How does an antibody grip a surface where acidic and basic side chains crowd around a few nonpolar ones? Covering a charge strips away its water, so the binder must offer something in return. This is the problem posed by a largely helical site on the Nif11 domain-containing protein of Enhygromyxa salina.

Target: MGRLDATILADALEYLDHNESGLALEVLAEKLCDEGVTVASAECDRFEEIAVGMGLPKERFQFLRKQVAEGGSG

Starting antibody Fv: VH: QVQLQQSGGGLVQPGGSMKIFCAASGFSISNYFLDWVRQSPEKGLEWVAEIQISSFNYETYYAESVKGRFTITRDDSKSRMSLQMNSLRAEDTGIYYCSGVRGNNFYWGQGTTVTVSS VL: DIQLTQTPLSLPVSLGDQASISCRSSQSLLPRISYLLLHWYLQKPGQSPKLLIYKGKRRASGVPDRFSGSGSGTDFTLKISSVEAEDLGVYFCSQWLYITTFGGGTKLEIK

Backbone model:
């Protein structure tokens, strides 16, 4: 499951960063997990950065790290 | 076949040290979050440590009961993970499992027994 | 730390019975879809634990459809619609928010 365009996700995260909506950030993270959407490590970092800027513990979003698919061997 | 194979373990005296290993065959561990989980009759399954992937700078996390005494490391080029255990105590006795997670794929090793006793 | 409490500790059954195993977390794992970080394992005698249900309700590869998971809030349930001999063993719930913890286990055994 890797159907979401990286540009779309990046735009959504940038909007959330500027609007400081903690609930919306959580809803997005939960939806990505529920749908099994592949995320990049930079996108996980972005979730965690936005959380800290909102005063939320970054640990609340670290579950997304297991949704990361690195290019590669395996 | 694709599997995690464990080695090391055995009997050690309290205060001693031991290193246990987990090696992947048939796949690369580079994209896998790697954990140690131990099992004892008294505490059941107990998470011990995790080492993350290179994209997250190989961050490590430890259960409070082992922090400062145990060190988890990985060598992706050898498809191997290890757990260095120092200052061992009787309560560290148990079966130690390695596990690997990538997305929804999850593997466990066969277990290795560590016994800390005089 | 998030604590997971399983009940019952032991569940004696006859083959063909329905079985229900409960796991309760000390706090909600996520604000909306709490079961997404809740997983179930089966450990058969003499074996390592194996993933049975992930993200609260999804069966791992090769797991028969007699197994189902559900949950809301802090309460999660694993059901087996008709117990077979190969289902005997110890069931563990597990949560993966930012550190992993496990429930104490529920032993499914013959009466």
């Amino acid at each position: 499951m890797g159907r979401l365009d990286a540009t779309i996700l990046a735009d959504a995260l940038e909007y959330l960063d500027h609007n400081e909506s903690g609930l919306a950030l959580e809803v997005l993270a939960e939806k990505l997990c529920d749908e099994g959407v592949t995320v990049a490590s930079a996108e996980c970092d972005r979730f965690e950065e936005i959380a800290v800027g909102m005063g939320l513990p970054k640990e609340r979003f670290q579950f997304l790290r297991k949704q990361v698919a690195e290019g590669g061997s395996g | 076949q694709v599997q995690l194979q464990q080695s090391g373990g055995g009997l050690v005296q309290p205060g001693g040290s031991m290193k246990i290993f987990c090696a992947a065959s048939g796949f690369s561990i580079s994209n896998y979050f790697l954990d140690w989980v131990r099992q004892s009759p008294e505490k059941g399954l107990e998470w011990v440590a995790e080492i993350q992937i290179s994209s997250f700078n190989y961050e490590t996390y430890y259960a409070e009961s082992v922090k400062g005494r145990f060190t988890i490391t990985r060598d992706d080029s050898k498809s191997r993970m290890s757990l260095q255990m120092n200052s061992l105590r009787a309560e560290d006795t148990g079966i130690y499992y390695c596990s690997g997670v990538r997305g929804n794929n999850f593997y466990w090793g066969q277990g290795t027994t560590v016994t800390v006793s005089s | 730390d998030i604590q997971l409490t399983q009940t019952p500790l032991s569940l004696p059954v006859s083959l063909g019975d329905q079985a229900s195993i409960s796991c309760r977390s000390s706090q909600s794992l996520l604000p909306r879809i709490s079961y997404l970080l809740l997983h179930w394992y089966l450990q058969k005698p003499g074996q390592s634990p194996k993933l049975l249900i992930y993200k609260g309700k999804r069966r791992a590869s090769g797991v028969p459809d007699r197994f189902s998971g559900s949950g809301s809030g802090t309460d999660f349930t694993l059901k087996i619609s008709s117990v077979e001999a190969e289902d005997l063993g110890v069931y563990f719930c597990s949560q993966w928010l930012y550190i992993t913890t496990f429930g104490g286990g529920t032993k499914l055994e013959i009466k």

All structures here are modelled, and all effects on binding are computed estimates untested by experiment. Binder residues are marked VH or VL and numbered sequentially along each chain; unmarked residues are the target's. Each mutant is built from, and compared with, the working design, the best so far.

## Mutant 1

Q: What is the predicted effect on binding of VH p.Ile53Ser with VL p.Leu30Phe, p.Leu97Tyr and p.Tyr98Ser?

A: Neutral, so the starting design stays. The pose shifts, and VL residue 30 trades Glu30 and Phe63 for Pro57, Glu59 and Arg60. The other new side chains find no steady partner. Fresh packing may offset the lost hydrogen bonds between the VL backbone and Glu30.

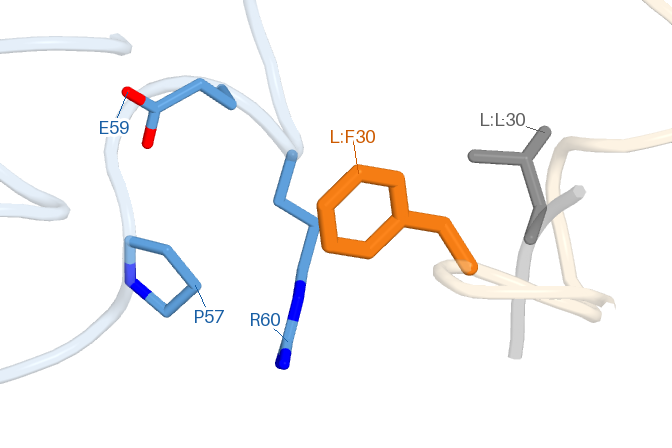
VL p.Leu30Phe, old side chain gray and overlaid on the new pose, new side chain orange, with target Pro57, Glu59 and Arg60 blue. Throughout, dashed lines are the polar contacts of just the one model drawn; the text goes by what most predictions agree on, which may be fewer bonds.

## Mutant 2

Q: Do VH p.Phe33Met and p.Glu59Asp weaken the interaction?

A: No, it is predicted to be essentially unaffected, and neither swap is kept. VH Met33 still lies against Lys66 but leaves Arg65, while the shorter VH Asp59 loses the salt bridge to Arg65. That bridge seems dispensable in this setting.

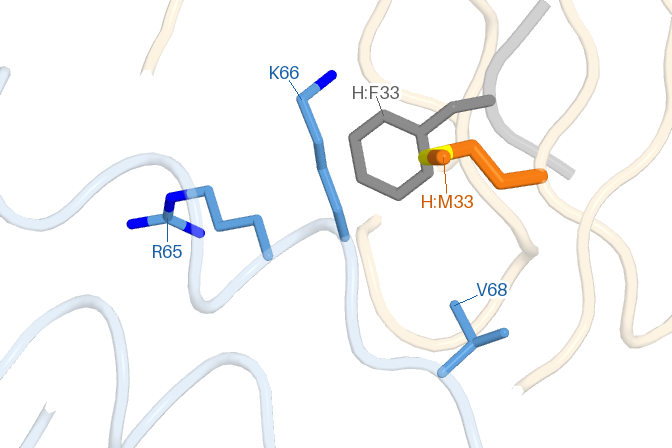
VH p.Phe33Met with Arg65, Lys66 and Val68.

## Mutant 3

Q: Weaker or stronger: the binder with VL p.Leu29Glu and p.Ile33Val?

A: Stronger, by prediction, and it becomes the working design. VL Leu29 has no steady partner, whereas glutamate there pairs with Arg60. VL residue 33 exchanges a backbone hydrogen bond to Glu30 for packing against Glu30 and Phe63. Charge pairing, a better fit or both could be responsible.

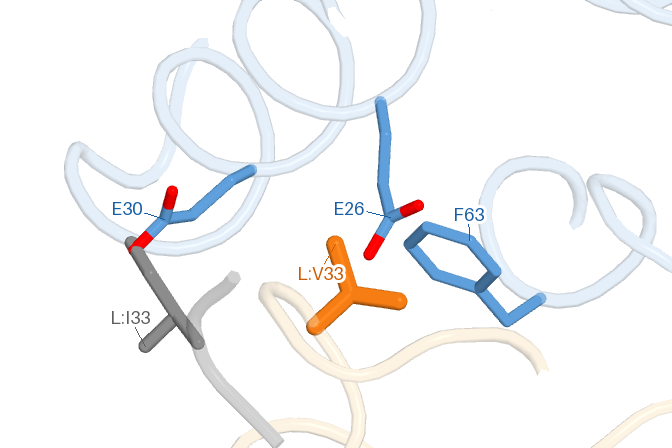
VL p.Ile33Val with Glu26, Glu30 and Phe63, the old binder overlaid on the new pose.

## Mutant 4

Q: What do you predict for complex formation with VH p.Ser55Thr and VL p.Arg32Lys?

A: It is predicted to be disfavoured, so both swaps are dropped. VL Arg32 lies across Leu23, Glu26, Val27 and Glu30, with a salt bridge to Glu30 and a backbone hydrogen bond to Glu26. Lysine keeps only the packing against Glu30. VH residue 55 grazes the target either way, so losing arginine's broad, flat tip is the likelier cause.

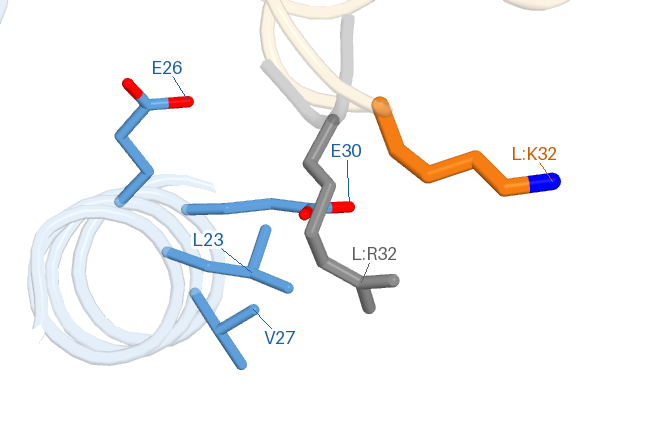
VL p.Arg32Lys with Leu23, Glu26, Val27 and Glu30.

## Mutant 5

Q: What is the computed effect of VL p.Tyr35Phe and p.Leu97Ile on binding?

A: Neutral, and the working design stands. Removing the VL Tyr35 hydroxyl removes hydrogen bonds to Glu30 and Asp34, and VL residue 97 loses its faint contacts. Such hydrogen bonds may earn little because water can replace them.

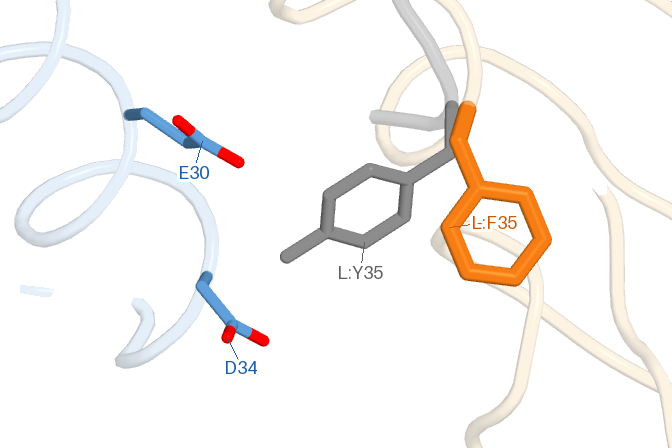
VL p.Tyr35Phe with Glu30 and Asp34.

## Mutant 6

Q: Do VL p.Tyr35His and p.Lys57Ser weaken the interaction?

A: No, the modelled interaction hardly changes, and neither is carried forward. VL His35 only brushes Glu30, without tyrosine's hydrogen bonds, and VL Ser57 gives up lysine's salt bridge to Asp34. Again, these polar links appear optional.

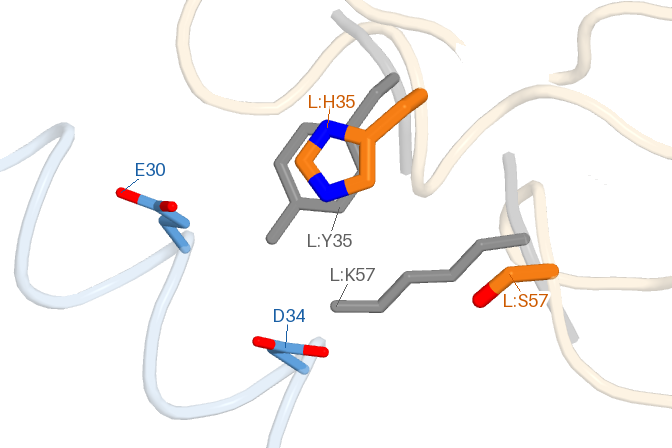
VL p.Tyr35His and p.Lys57Ser with Glu30 and Asp34.

## Mutant 7

Q: Weaker or stronger: the binder with VL p.Trp96Glu?

A: Stronger in the prediction, and the swap joins the working design. Tryptophan rests against Lys66, while glutamate forms a salt bridge with it, plausibly a better answer to a covered positive charge. Knock-on changes may contribute: VH Asn31 gains contacts with Ala69 and the Glu70 backbone, and VH Ile53 with Val68, although VL Arg32 releases Glu26.

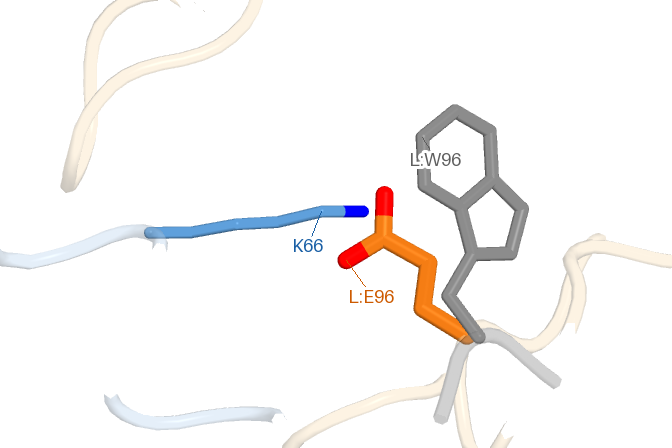
VL p.Trp96Glu with Lys66.

## Mutant 8

Q: How do you expect VH p.Ser55Arg and p.Phe56His to affect complex formation?

A: It is predicted to be strongly disfavoured, and the mutant is discarded. VH Phe56 nestles among Ser41, Cys44, Arg65 and Val68. In a shifted pose, the more polar histidine packs only against Arg65 and hydrogen-bonds to the Val39 and Arg65 backbones. VH residue 55 leaves Glu70 for Thr38 and Ala40. The new bonds apparently cannot repay the lost contacts, though either swap could be responsible.

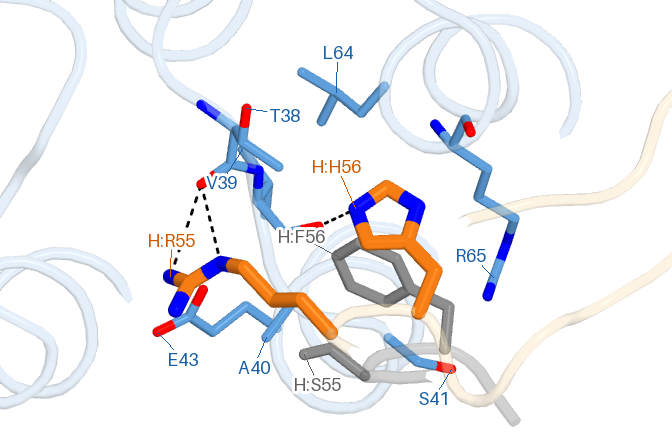
VH p.Phe56His and p.Ser55Arg with Thr38, Val39, Ala40, Ser41 and Arg65, the old binder overlaid on the new pose.

## Mutant 9

Q: What is the predicted effect on binding of VH p.Asn31Arg, p.Phe56Gln and p.Val101Lys with VL p.Pro31Glu?

A: Sharply negative, so none is kept. This mutant cannot be placed reliably on the target, leaving only the old contacts as clues. VH Asn31 meets Ala69 and Glu70, VL Pro31 meets Arg60, and VH Val101 meets Lys66. Putting lysine beside Lys66 and removing the VH Phe56 ring are plausible costs.

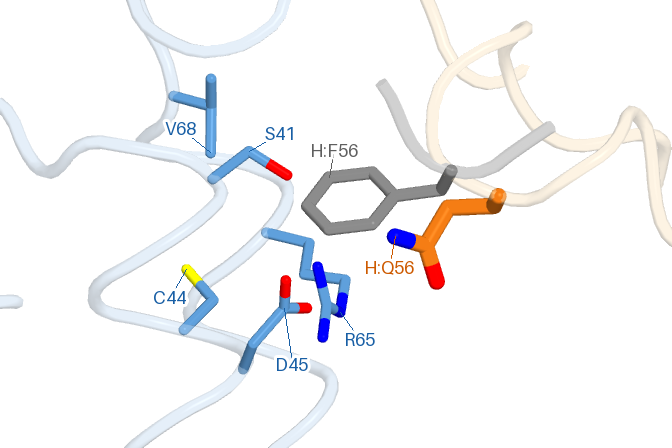
VH p.Phe56Gln with Ser41, Cys44, Arg65 and Val68.

## Mutant 10

Q: Does VH p.Ser30Thr weaken the interaction?

A: No, predicted binding is about the same, and serine stays. Threonine, larger by a methyl group, reaches Glu70 where serine makes no lasting contact, but this seems too little to matter alone.

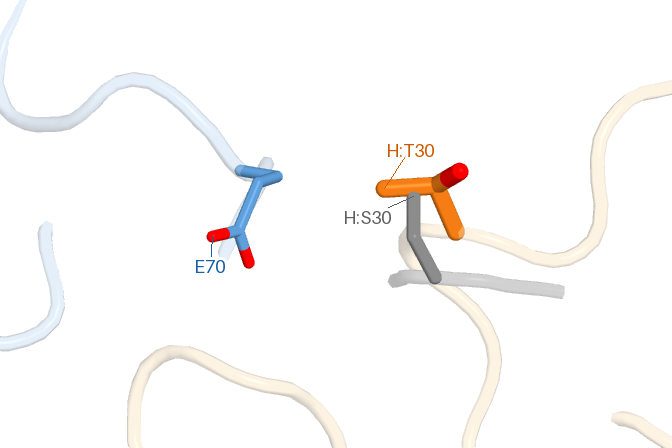
VH p.Ser30Thr with Glu70.

## Mutant 11

Q: Weaker or stronger: the binder with VH p.Phe33Asp, p.Ile53Thr, p.Phe56Trp and p.Val101Asp?

A: Far weaker, as computed, so the working design holds. VH Trp56 keeps phenylalanine's neighbours and adds a hydrogen bond to Asp45, while VH Thr53 loses Val68. Both aspartates replace nonpolar neighbours of Lys66 and form salt bridges with it, but VL Glu96 loses its own. Crowding acids around one lysine may cost more in repulsion and lost hydration than it returns.

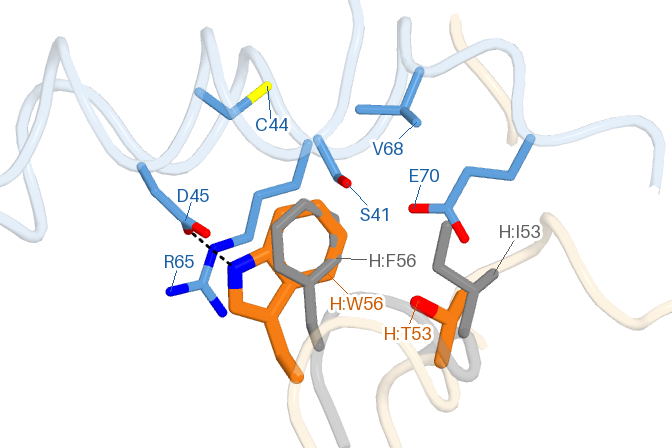
VH p.Phe56Trp and p.Ile53Thr with Ser41, Cys44, Asp45, Arg65, Val68 and Glu70.

## Mutant 12

Q: What do you predict for complex formation with VH p.Ile53Leu and p.Phe56Val plus VL p.Tyr35Met and p.Glu96Asp?

A: It is predicted to be heavily disfavoured, and all are dropped. No trustworthy pose emerges, so new contacts cannot explain why. The swaps alter VH side chains lying against Val68, along with VL partners of Glu30 and Lys66, and their effects cannot be separated.

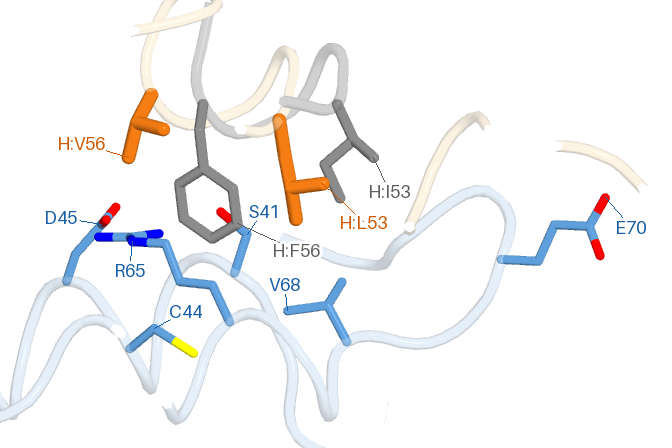
VH p.Phe56Val and p.Ile53Leu with Ser41, Cys44, Arg65, Val68 and Glu70.

## Mutant 13

Q: What is the modelled effect on binding of VH p.Ser30Thr, p.Glu50Tyr, p.Ser54Arg and p.Arg102His?

A: Positive, and all four enter the working design. Where the serines lack steady partners, VH Thr30 touches Glu70 and VH Arg54 holds it by a salt bridge and a backbone hydrogen bond. VH His102 replaces arginine's glancing contacts with packing against Gln67 and a hydrogen bond to the Val68 backbone. VH Tyr50 surrenders a salt bridge to Lys66, perhaps affordable because VL Glu96 supplies one. No single swap can claim the gain.

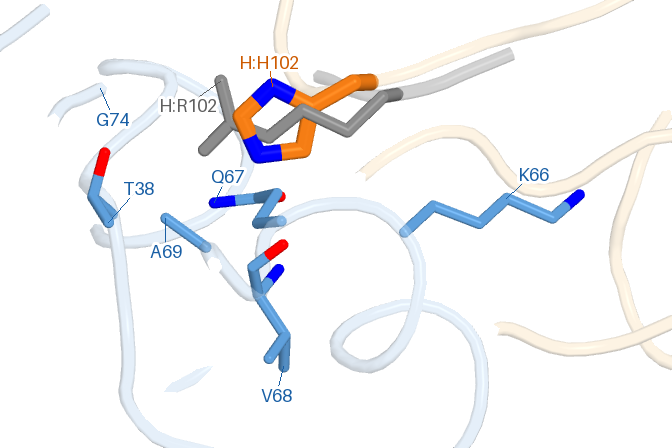
VH p.Arg102His with Lys66, Gln67, Val68 and Ala69.

## Mutant 14

Q: Does VL p.Lys57Ser alone weaken the interaction?

A: No, it is expected to be essentially unaffected, and lysine stays. The salt bridge to Asp34 disappears, as in mutant 6. Neighbouring VL Arg58 also pairs with Asp34, which may make the lysine redundant.

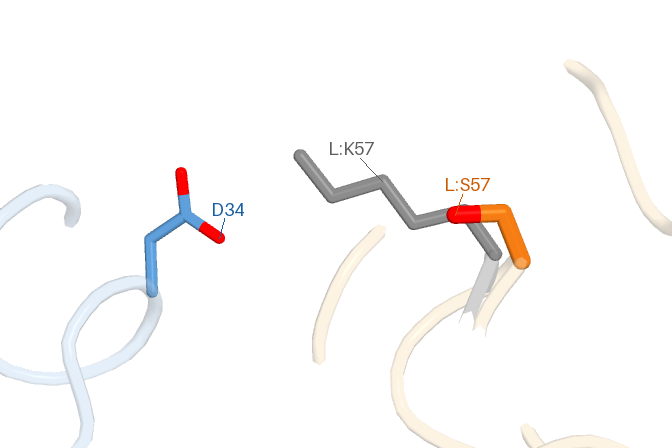
VL p.Lys57Ser with Asp34.

## Mutant 15

Q: Weaker or stronger: the binder with VL p.Val33Ile?

A: Neither, by prediction, so valine remains. Isoleucine keeps Glu30 and Phe63 and trades Cys33 for Glu26 and Ala29. Either branched side chain seems to fit, hinting that VL Glu29 matters more in mutant 3, although the background now differs.

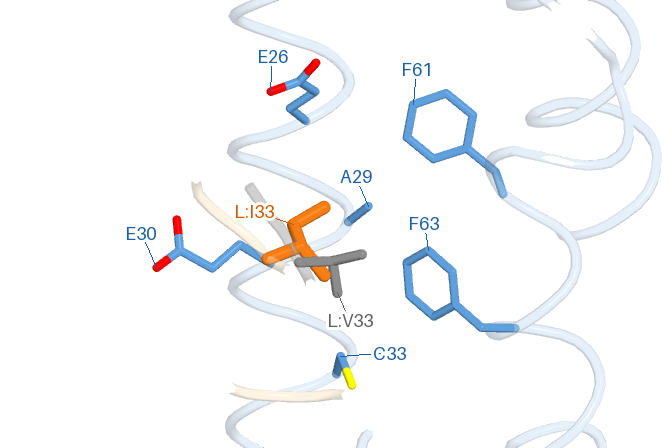
VL p.Val33Ile with Glu26, Ala29, Glu30, Cys33 and Phe63.

## Mutant 16

Q: How do you expect VH p.Phe33Met alone to affect complex formation?

A: It is predicted to be disfavoured, and phenylalanine stays. Both side chains lie against Lys66, so the contacts do not explain the loss. Mutant 2 tolerates this swap in different company, suggesting that its cost depends on the surrounding residues.

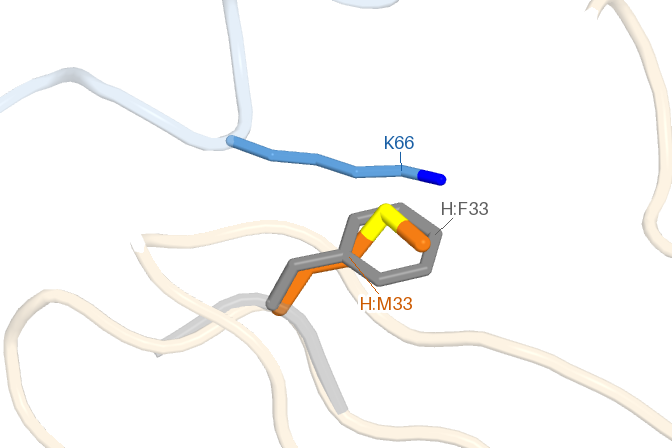
VH p.Phe33Met with Lys66.

## What this target wants

The best design is mutant 13, carrying VH p.Ser30Thr, p.Glu50Tyr, p.Ser54Arg and p.Arg102His with VL p.Leu29Glu, p.Ile33Val and p.Trp96Glu. It is predicted to be far better than the start, with moderate confidence in its modelled interface.

Final design: VH: QVQLQQSGGGLVQPGGSMKIFCAASGFSITNYFLDWVRQSPEKGLEWVAYIQIRSFNYETYYAESVKGRFTITRDDSKSRMSLQMNSLRAEDTGIYYCSGVHGNNFYWGQGTTVTVSS VL: DIQLTQTPLSLPVSLGDQASISCRSSQSELPRVSYLLLHWYLQKPGQSPKLLIYKGKRRASGVPDRFSGSGSGTDFTLKISSVEAEDLGVYFCSQELYITTFGGGTKLEIK

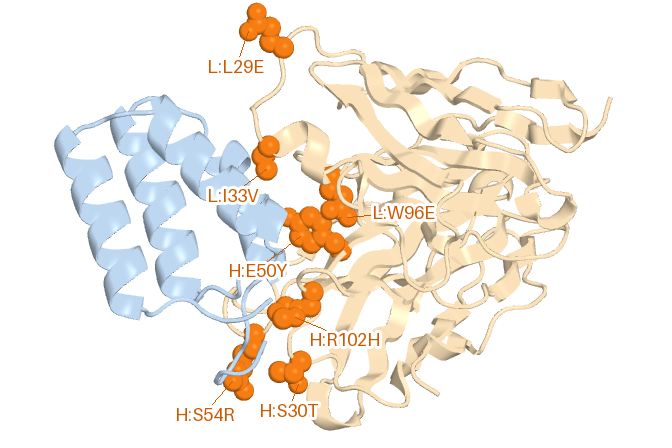
The final complex, target pale blue and binder pale orange, with side chains that differ from the start as orange spheres.

The predictions favour glutamate at VL 96 facing Lys66, with nonpolar VH Phe33 and VH Val101 alongside. They favour keeping VH Phe56 against Ser41, Cys44, Arg65 and Val68: every mutant replacing it fares far worse, though none changes it alone. Arginine appears preferable to lysine at VL 32 opposite Glu30, while either valine or isoleucine suits VL 33 beside Phe63.

VH Arg54 at Glu70 and VH His102 at Gln67 and Val68 are favoured as part of a group. VL Glu29 is less certain, since its Arg60 bridge is not among the final modelled contacts. VL Tyr35 and VL Lys57 look replaceable.

The predictions argue against crowding Lys66 with charges or exchanging nonpolar packing for extra polar bonds. Judge each new salt bridge by what it displaces and by whether the target's charge already has a partner.